Engineer: The surface this nanobody covers on a glyoxalase from Arcicella is made of helices and a loop near the start of the chain.

The target sequence is MNRETDIKNIRPILTFEIEAEGELEKFQNEVLRPILKLQHELLKQIFKTYCDKRKGTFYKLSDKDKLIYIDQAVRKDMKFKHYLEGIITGVFTLEEYQNFLKNEEELTKRMVNLLVQRLQSGV

The starting nanobody is QLQLVESGGGLVQAGGSMRLSCAASRNVVVGEVGWHRQAPGKQRELVAKINLGIPKYADSVKGRFTISRDNTKNTVYLQMNSLKVEDTAVYYCAALFVVDDRRYWGQGTQVTVSS

Here is the predicted structure of the unmutated complex.
Amino acid sequence: MNRETDIKNIRPILTFEIEAEGELEKFQNEVLRPILKLQHELLKQIFKTYCDKRKGTFYKLSDKDKLIYIDQAVRKDMKFKHYLEGIITGVFTLEEYQNFLKNEEELTKRMVNLLVQRLQSGV
Amino acid sequence: QLQLVESGGGLVQAGGSMRLSCAASRNVVVGEVGWHRQAPGKQRELVAKINLGIPKYADSVKGRFTISRDNTKNTVYLQMNSLKVEDTAVYYCAALFVVDDRRYWGQGTQVTVSS
């Protein structure tokens, strides 16, 4: 068994009825979304820990303010942002990492947006 | 389950304008949402979609149609200007639900453009 094959095998298979439009959307749908789904429960626990270390202010917020809190935590707390990015990139194959680097800035933006959406879906 | 309900269709003269709305049954987070249409005897085709704030349009509607999203109302709009007889179709709303990564469809709304 090797890392590349094993990583591919543990990721869920997602089906998309609509063709990806371009290389960025293809990477998003074939790599980022499956990994985000794989990591979903871990991401929830990581976010819970993040909130608990900050006096649990999050839990007292309205649903609207919880969505804002998540957006701010992921986008504005640079240590947290980089931590979450590592959780996702750590599950790339080496080929996927090389492909990611070809459009790193744009794919990082997509990754962060998807992380925000994934965490917000729990509210 | 996510339910999508379209509204705003009807009869309009060529050159006119119309706005379609698609409301989700619940306040939920969706990843991608858009509009498709199916004219009589033709295959369903993408009209417009919006994902992560970035809209995309079919070539046949660029410059005439505008997709927008109101997250506070859980609603997506399709503003259709300079309508042509060729725009006559049933328009369907579709959304990718983040929780289950599945695409959900509305029942459709008829748009008829008369000359």

Analyst: Every structure here is predicted, and every binding outcome is computed from those models, not measured. Numbering runs sequentially along each chain, without an antibody scheme. Each step mutates the parent sequence, meaning the best design so far.

Engineer: What does valine 98 to tyrosine do in the binder's CDR3?

Analyst: Val98 rests against target Arg118 and Ser121. Computed binding goes down, and no reliable pose emerges. The ring is probably too bulky to sit against that helix.

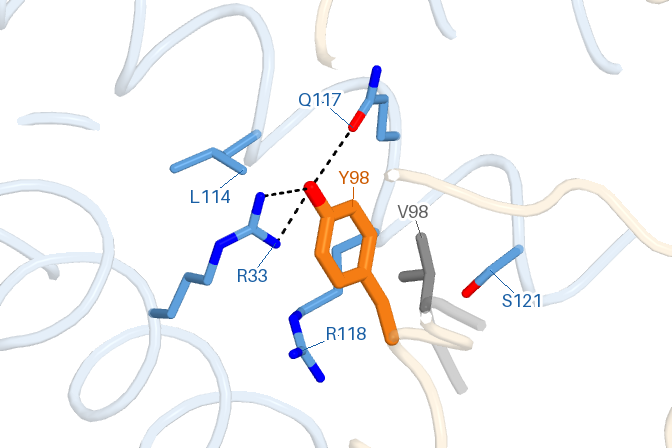
Valine 98 to tyrosine near target Arg118 and Ser121, with the old side chain gray, the new one orange and target residues blue. In every panel, a dashed line is a polar contact in that particular model; only those that persist from model to model count as bonds in the text.

Engineer: And aspartate 101 to methionine, in the same loop?

Analyst: Asp101 touches target Leu14 and forms salt bridges with Lys37 and Arg118. Computed binding holds about level, so the parent sequence stays. Met101 lies against target Leu14, Phe16, Arg33 and Lys37, and binder Leu46 reaches target Ile18. The added packing may offset the lost charge pairs.

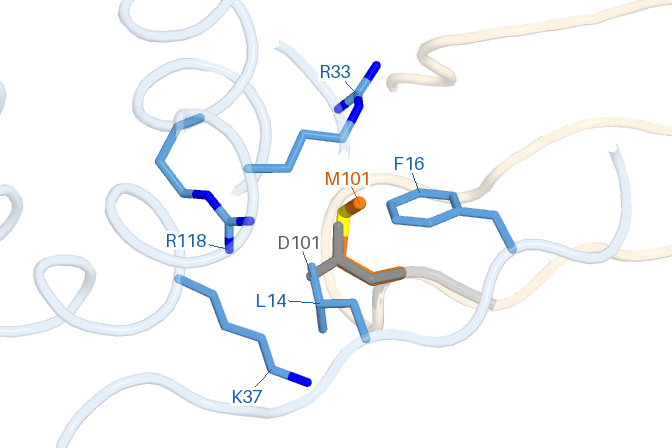
Aspartate 101 to methionine, with target Leu14, Phe16, Arg33, Lys37 and Arg118.

Engineer: What about valine 99 to lysine?

Analyst: This CDR3 valine leans on target Ser121. Computed binding goes up, and the mutation is carried forward. Lys99 only grazes that serine, so the contacts don't explain the gain.

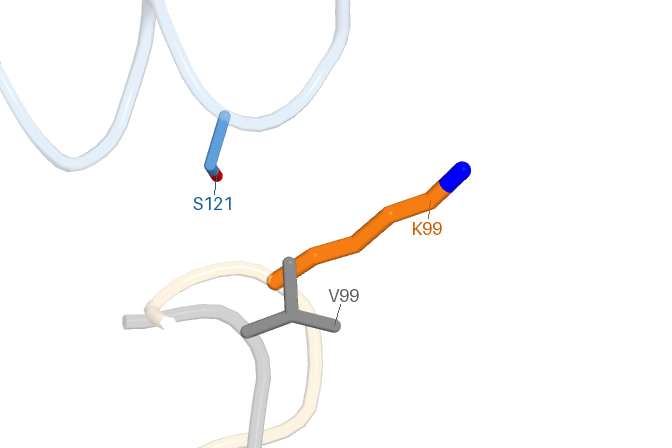
Valine 99 to lysine, beside target Ser121.

Engineer: In CDR1, how does glycine 31 to lysine fare?

Analyst: Gly31 just brushes target Arg33 and Gln117. Computed binding goes down sharply, with no dependable pose. A long, positive side chain may be both crowded and repelled beside that arginine.

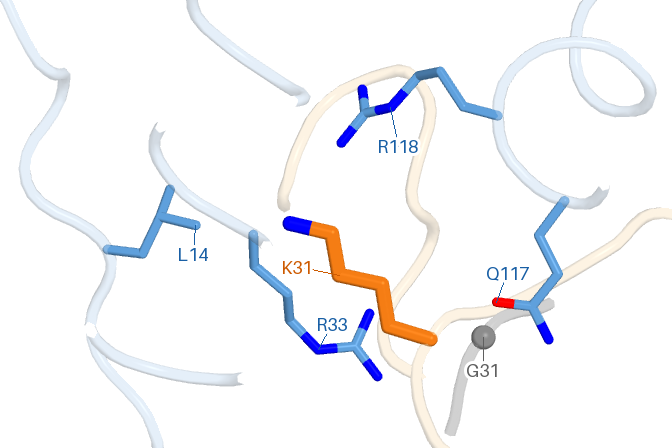
Glycine 31 to lysine, laid onto the parent's pose near target Arg33 and Gln117.

Engineer: Nearby, binder Val29 sits against target Gln120 and Ser121. What follows from valine 29 to phenylalanine?

Analyst: Computed binding goes down, and the binder's placement becomes uncertain. The site may lack room for a ring.

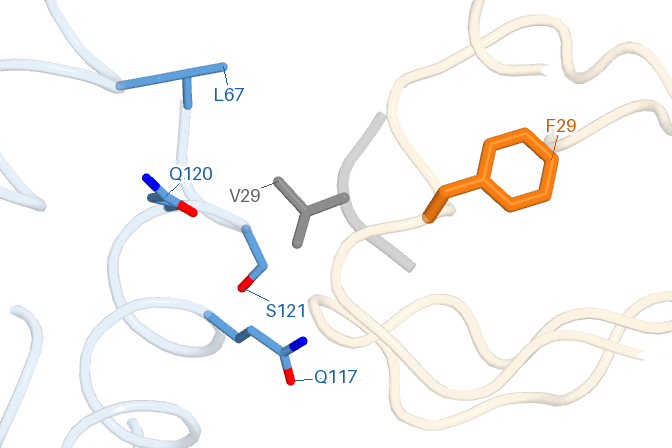
Valine 29 to phenylalanine, laid onto the parent's pose near target Gln120 and Ser121.

Engineer: And valine 29 to glutamine, starting from those same contacts?

Analyst: That sends computed binding far down, again without a trustworthy pose. Together, the two mutations suggest that this position suits a compact, nonpolar side chain.

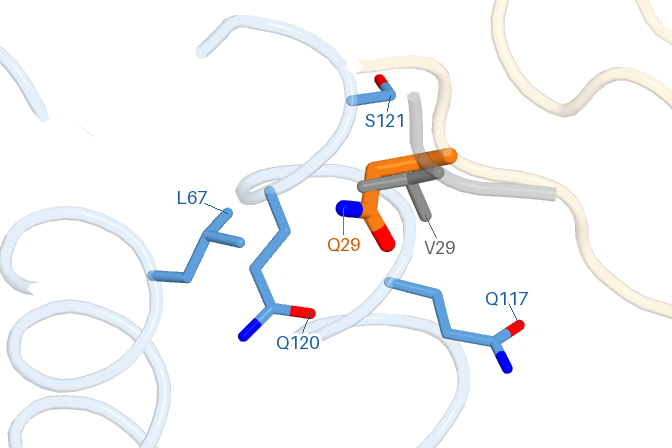
Valine 29 to glutamine, with target Gln117, Gln120 and Ser121.

Engineer: What happens with aspartate 101 to glycine?

Analyst: In the parent sequence, Asp101 lies against target Lys37 and pairs with its charge and that of Arg118. Computed binding goes down steeply, and no clear pose is found. Glycine presumably gives up the salt bridges without supplying methionine's packing.

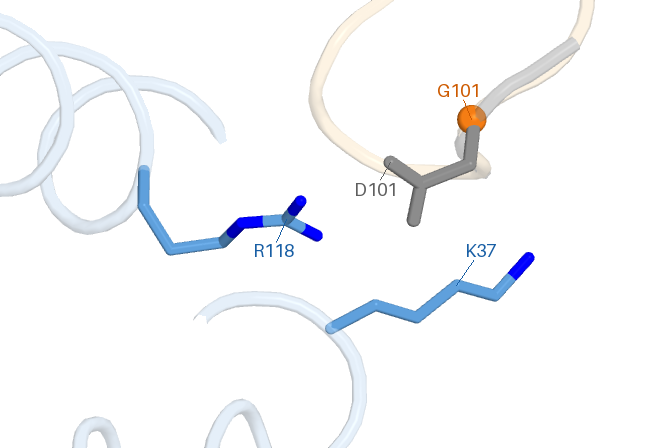
Aspartate 101 to glycine, laid onto the parent's pose beside target Lys37 and Arg118.

Engineer: Next door in CDR3, what about aspartate 100 to tryptophan?

Analyst: Asp100 hardly reaches target Lys37. Computed binding is essentially unchanged, and the mutation is not kept. Tryptophan makes equally faint contact, while binder Val98 loses a backbone hydrogen bond to target Arg118. Side chain 100 seems to contribute little.

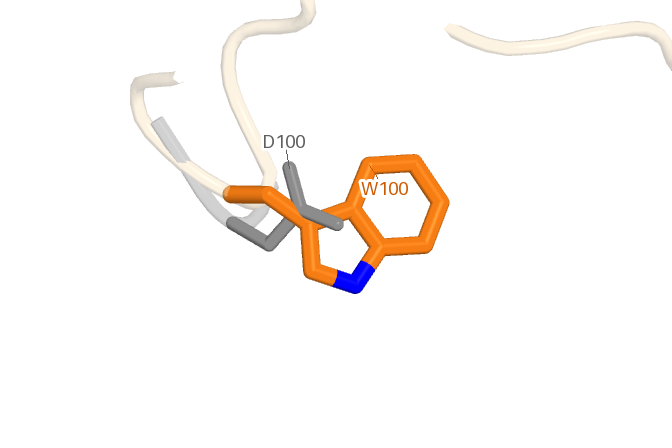
Aspartate 100 to tryptophan, with no target residue close enough to draw.

Engineer: And aspartate 101 to isoleucine, replacing the partner of target Lys37 and Arg118?

Analyst: Computed binding goes a long way down, leaving no credible pose. Being hydrophobic is apparently not enough here. Branched isoleucine may be unable to reach the surface that flexible methionine finds.

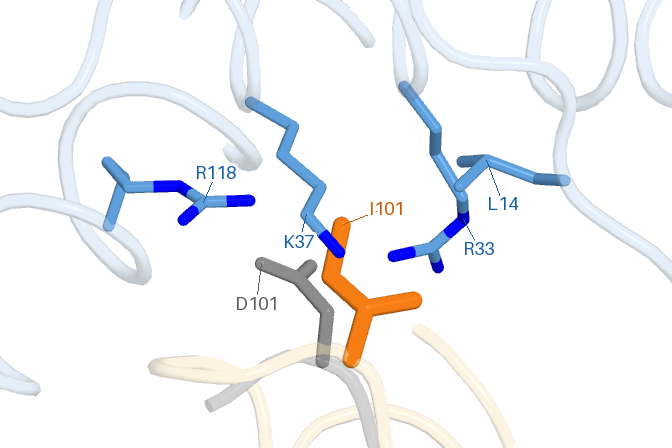
Aspartate 101 to isoleucine, with target Leu14, Arg33, Lys37 and Arg118.

Engineer: Over in CDR2, what does leucine 52 to isoleucine do?

Analyst: Leu52 nestles against target Arg110, Asn113, Leu114 and Gln117. This step takes computed binding down, and the pose is unresolved. The two side chains are isomers, so the position of the branch probably matters.

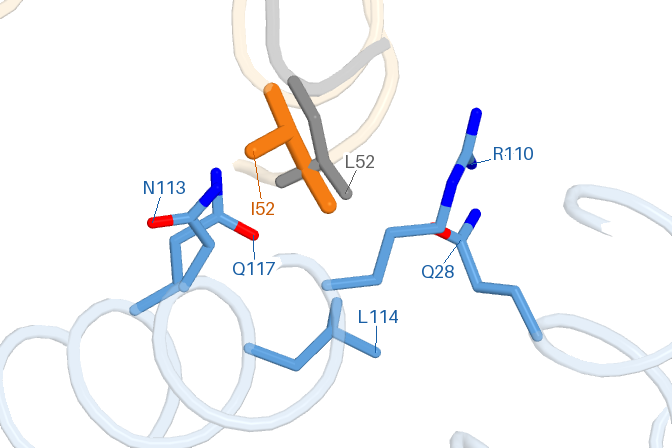
Leucine 52 to isoleucine, with target Arg110, Asn113, Leu114 and Gln117.

Engineer: How about lysine 56 to arginine, also in CDR2?

Analyst: Lys56 lies along target Glu21 and hydrogen-bonds to its backbone. Computed binding stays about the same, so lysine remains. Arg56 only skims that glutamate, but keeping a positive charge near an acidic patch may be sufficient.

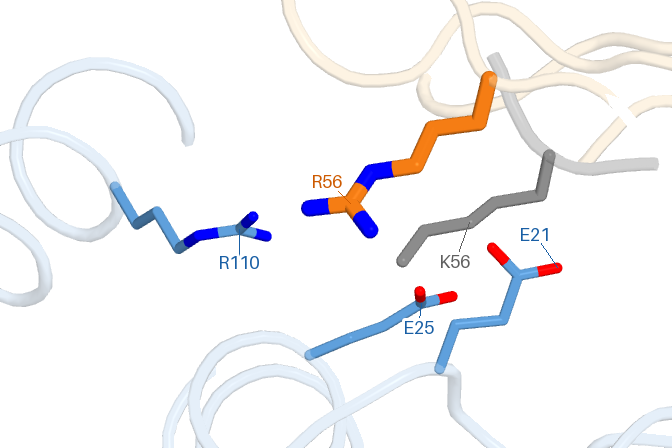
Lysine 56 to arginine, with target Glu21, Glu25 and Arg110.

Engineer: What comes of arginine 103 to threonine in CDR3?

Analyst: Arg103 has only glancing contact with target Phe16 and Glu17. Computed binding goes up strongly, making this the parent sequence. Thr103 settles against target Glu17. Elsewhere, binder Glu32 meets target Ile18, binder Lys49 hydrogen-bonds to the backbone of target Glu19, and binder Lys56 contacts target Glu25. The shorter side chain probably lets the target's loop lie closer.

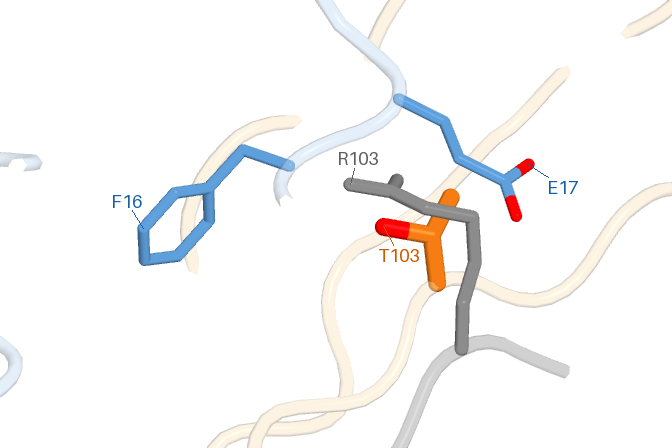
Arginine 103 to threonine, beside target Phe16 and Glu17.

Engineer: And leucine 52 to tyrosine?

Analyst: Leu52 now touches target Arg110, Asn113 and Leu114. With tyrosine, computed binding goes down. It contacts target Asn113, Leu114 and Gln117, hydrogen-bonding to the last. However, binder Asn51 loses its hydrogen bond to target Gln28, and binder Lys56 its packing against target Glu21. The ring may push CDR2 out of place.

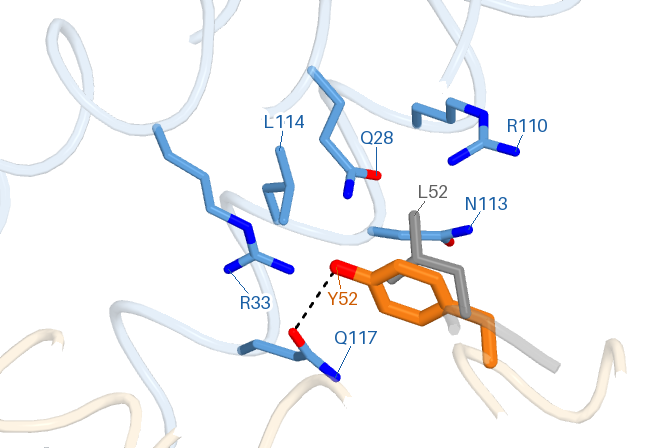
Leucine 52 to tyrosine, with target Gln28, Asn113, Leu114 and Gln117.

Engineer: From the same leucine contacts, what does leucine 52 to valine give?

Analyst: Computed binding goes down. Val52 keeps only target Asn113, although binder His36 gains contact with target Ile18, and binder Val98 with target Gln117. Valine is likely too short to fill the site.

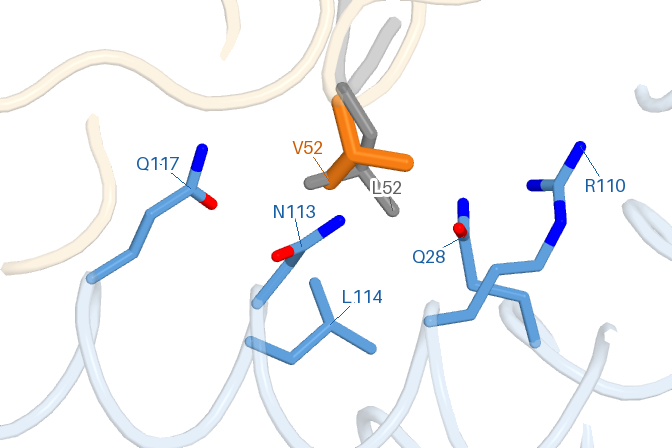
Leucine 52 to valine, with target Arg110, Asn113 and Leu114.

Engineer: What about glutamate 32 to valine in CDR1?

Analyst: Glu32 touches target Ile18 and sits near another negative charge, target Glu25. Computed binding goes up by a wide margin, and the mutation joins the parent sequence. Val32 retains the Ile18 contact. Binder His36 also meets that isoleucine, binder Asn51 hydrogen-bonds to target Glu25, and binder Val98 reaches target Gln117. Valine plausibly removes the repulsion while giving Ile18 a nonpolar neighbor.

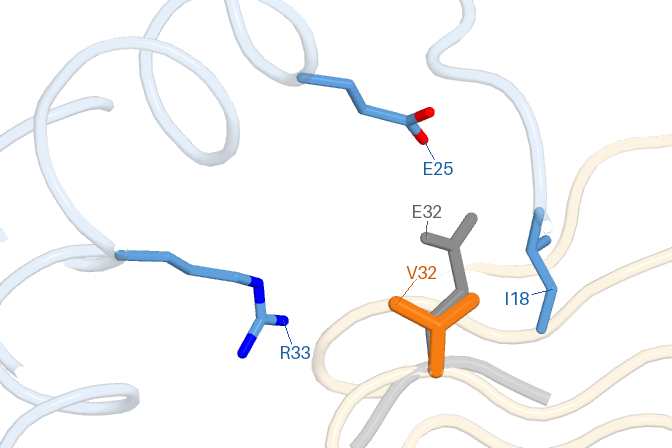
Glutamate 32 to valine, with target Ile18, Glu25 and Arg33.

Engineer: How does lysine 49 to glutamate fare in CDR2?

Analyst: Lys49 rests on target Ile18, hydrogen-bonds to the Glu19 backbone and forms a salt bridge with Glu25. Computed binding goes down heavily, with no convincing pose. Reversing the charge probably turns attraction into repulsion, and it removes a hydrogen-bond donor.

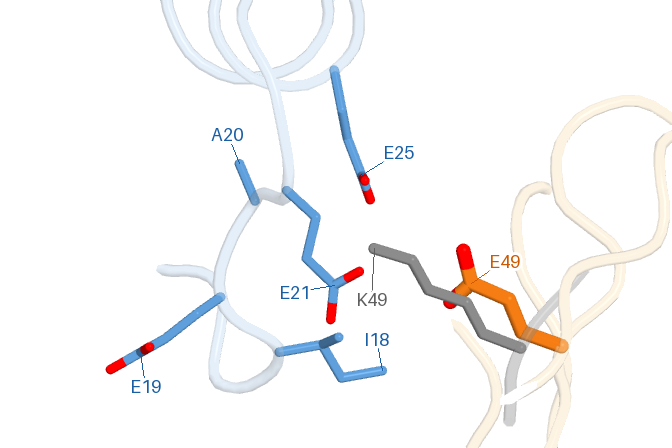
Lysine 49 to glutamate, with target Ile18, Glu19 and Glu25.

Engineer: And leucine 52 to tyrosine, now that the binder has Val32?

Analyst: Leu52 still lies against target Arg110, Asn113 and Leu114. This time computed binding goes far down. Tyr52 hydrogen-bonds to target Arg75 and touches Asn113 and Gln117, but binder Asn51 loses its bond to target Glu25. Again, a new hydrogen bond seems not to repay the disturbance to CDR2.

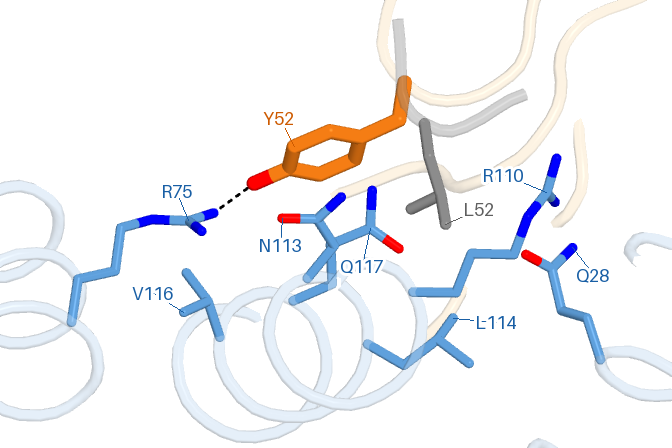
Leucine 52 to tyrosine, with target Arg75, Asn113 and Gln117.

Engineer: Which variant ranks highest overall?

Analyst: The one combining valine 99 to lysine, arginine 103 to threonine and glutamate 32 to valine. Its computed binding is far above the start's, and its interface is predicted with confidence.

Its sequence is QLQLVESGGGLVQAGGSMRLSCAASRNVVVGVVGWHRQAPGKQRELVAKINLGIPKYADSVKGRFTISRDNTKNTVYLQMNSLKVEDTAVYYCAALFVKDDRTYWGQGTQVTVSS

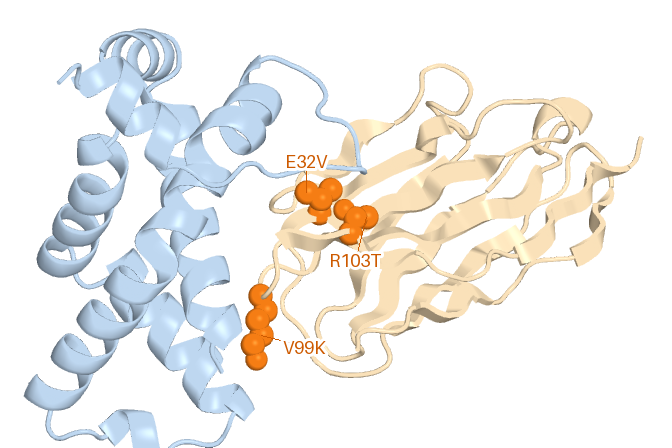
The whole final complex, with the target pale blue, the binder pale orange and side chains that differ from the start as orange spheres.

Engineer: So what does this target want from a binder?

Analyst: Around target Glu21 and Glu25, the predictions favor positive charges and hydrogen-bond donors: binder Lys49, Asn51 and either lysine or arginine at 56. Along target Glu17 and Ile18, they favor compact side chains, nonpolar valine at binder position 32 and threonine at 103.

Against the helix running from target Arg110 to Ser121, they prefer aliphatic residues of particular shapes: binder Leu52, Val29 and Val98. Binder position 101 does best with aspartate's salt bridges or methionine's flexible packing, and lysine is preferred at 99 for unclear reasons.

On the binder, the predictions argue against acids at 32 or 49, aromatic rings at 29, 52 or 98, glutamine at 29, lysine in place of Gly31, isoleucine or valine at 52, and glycine or isoleucine at 101.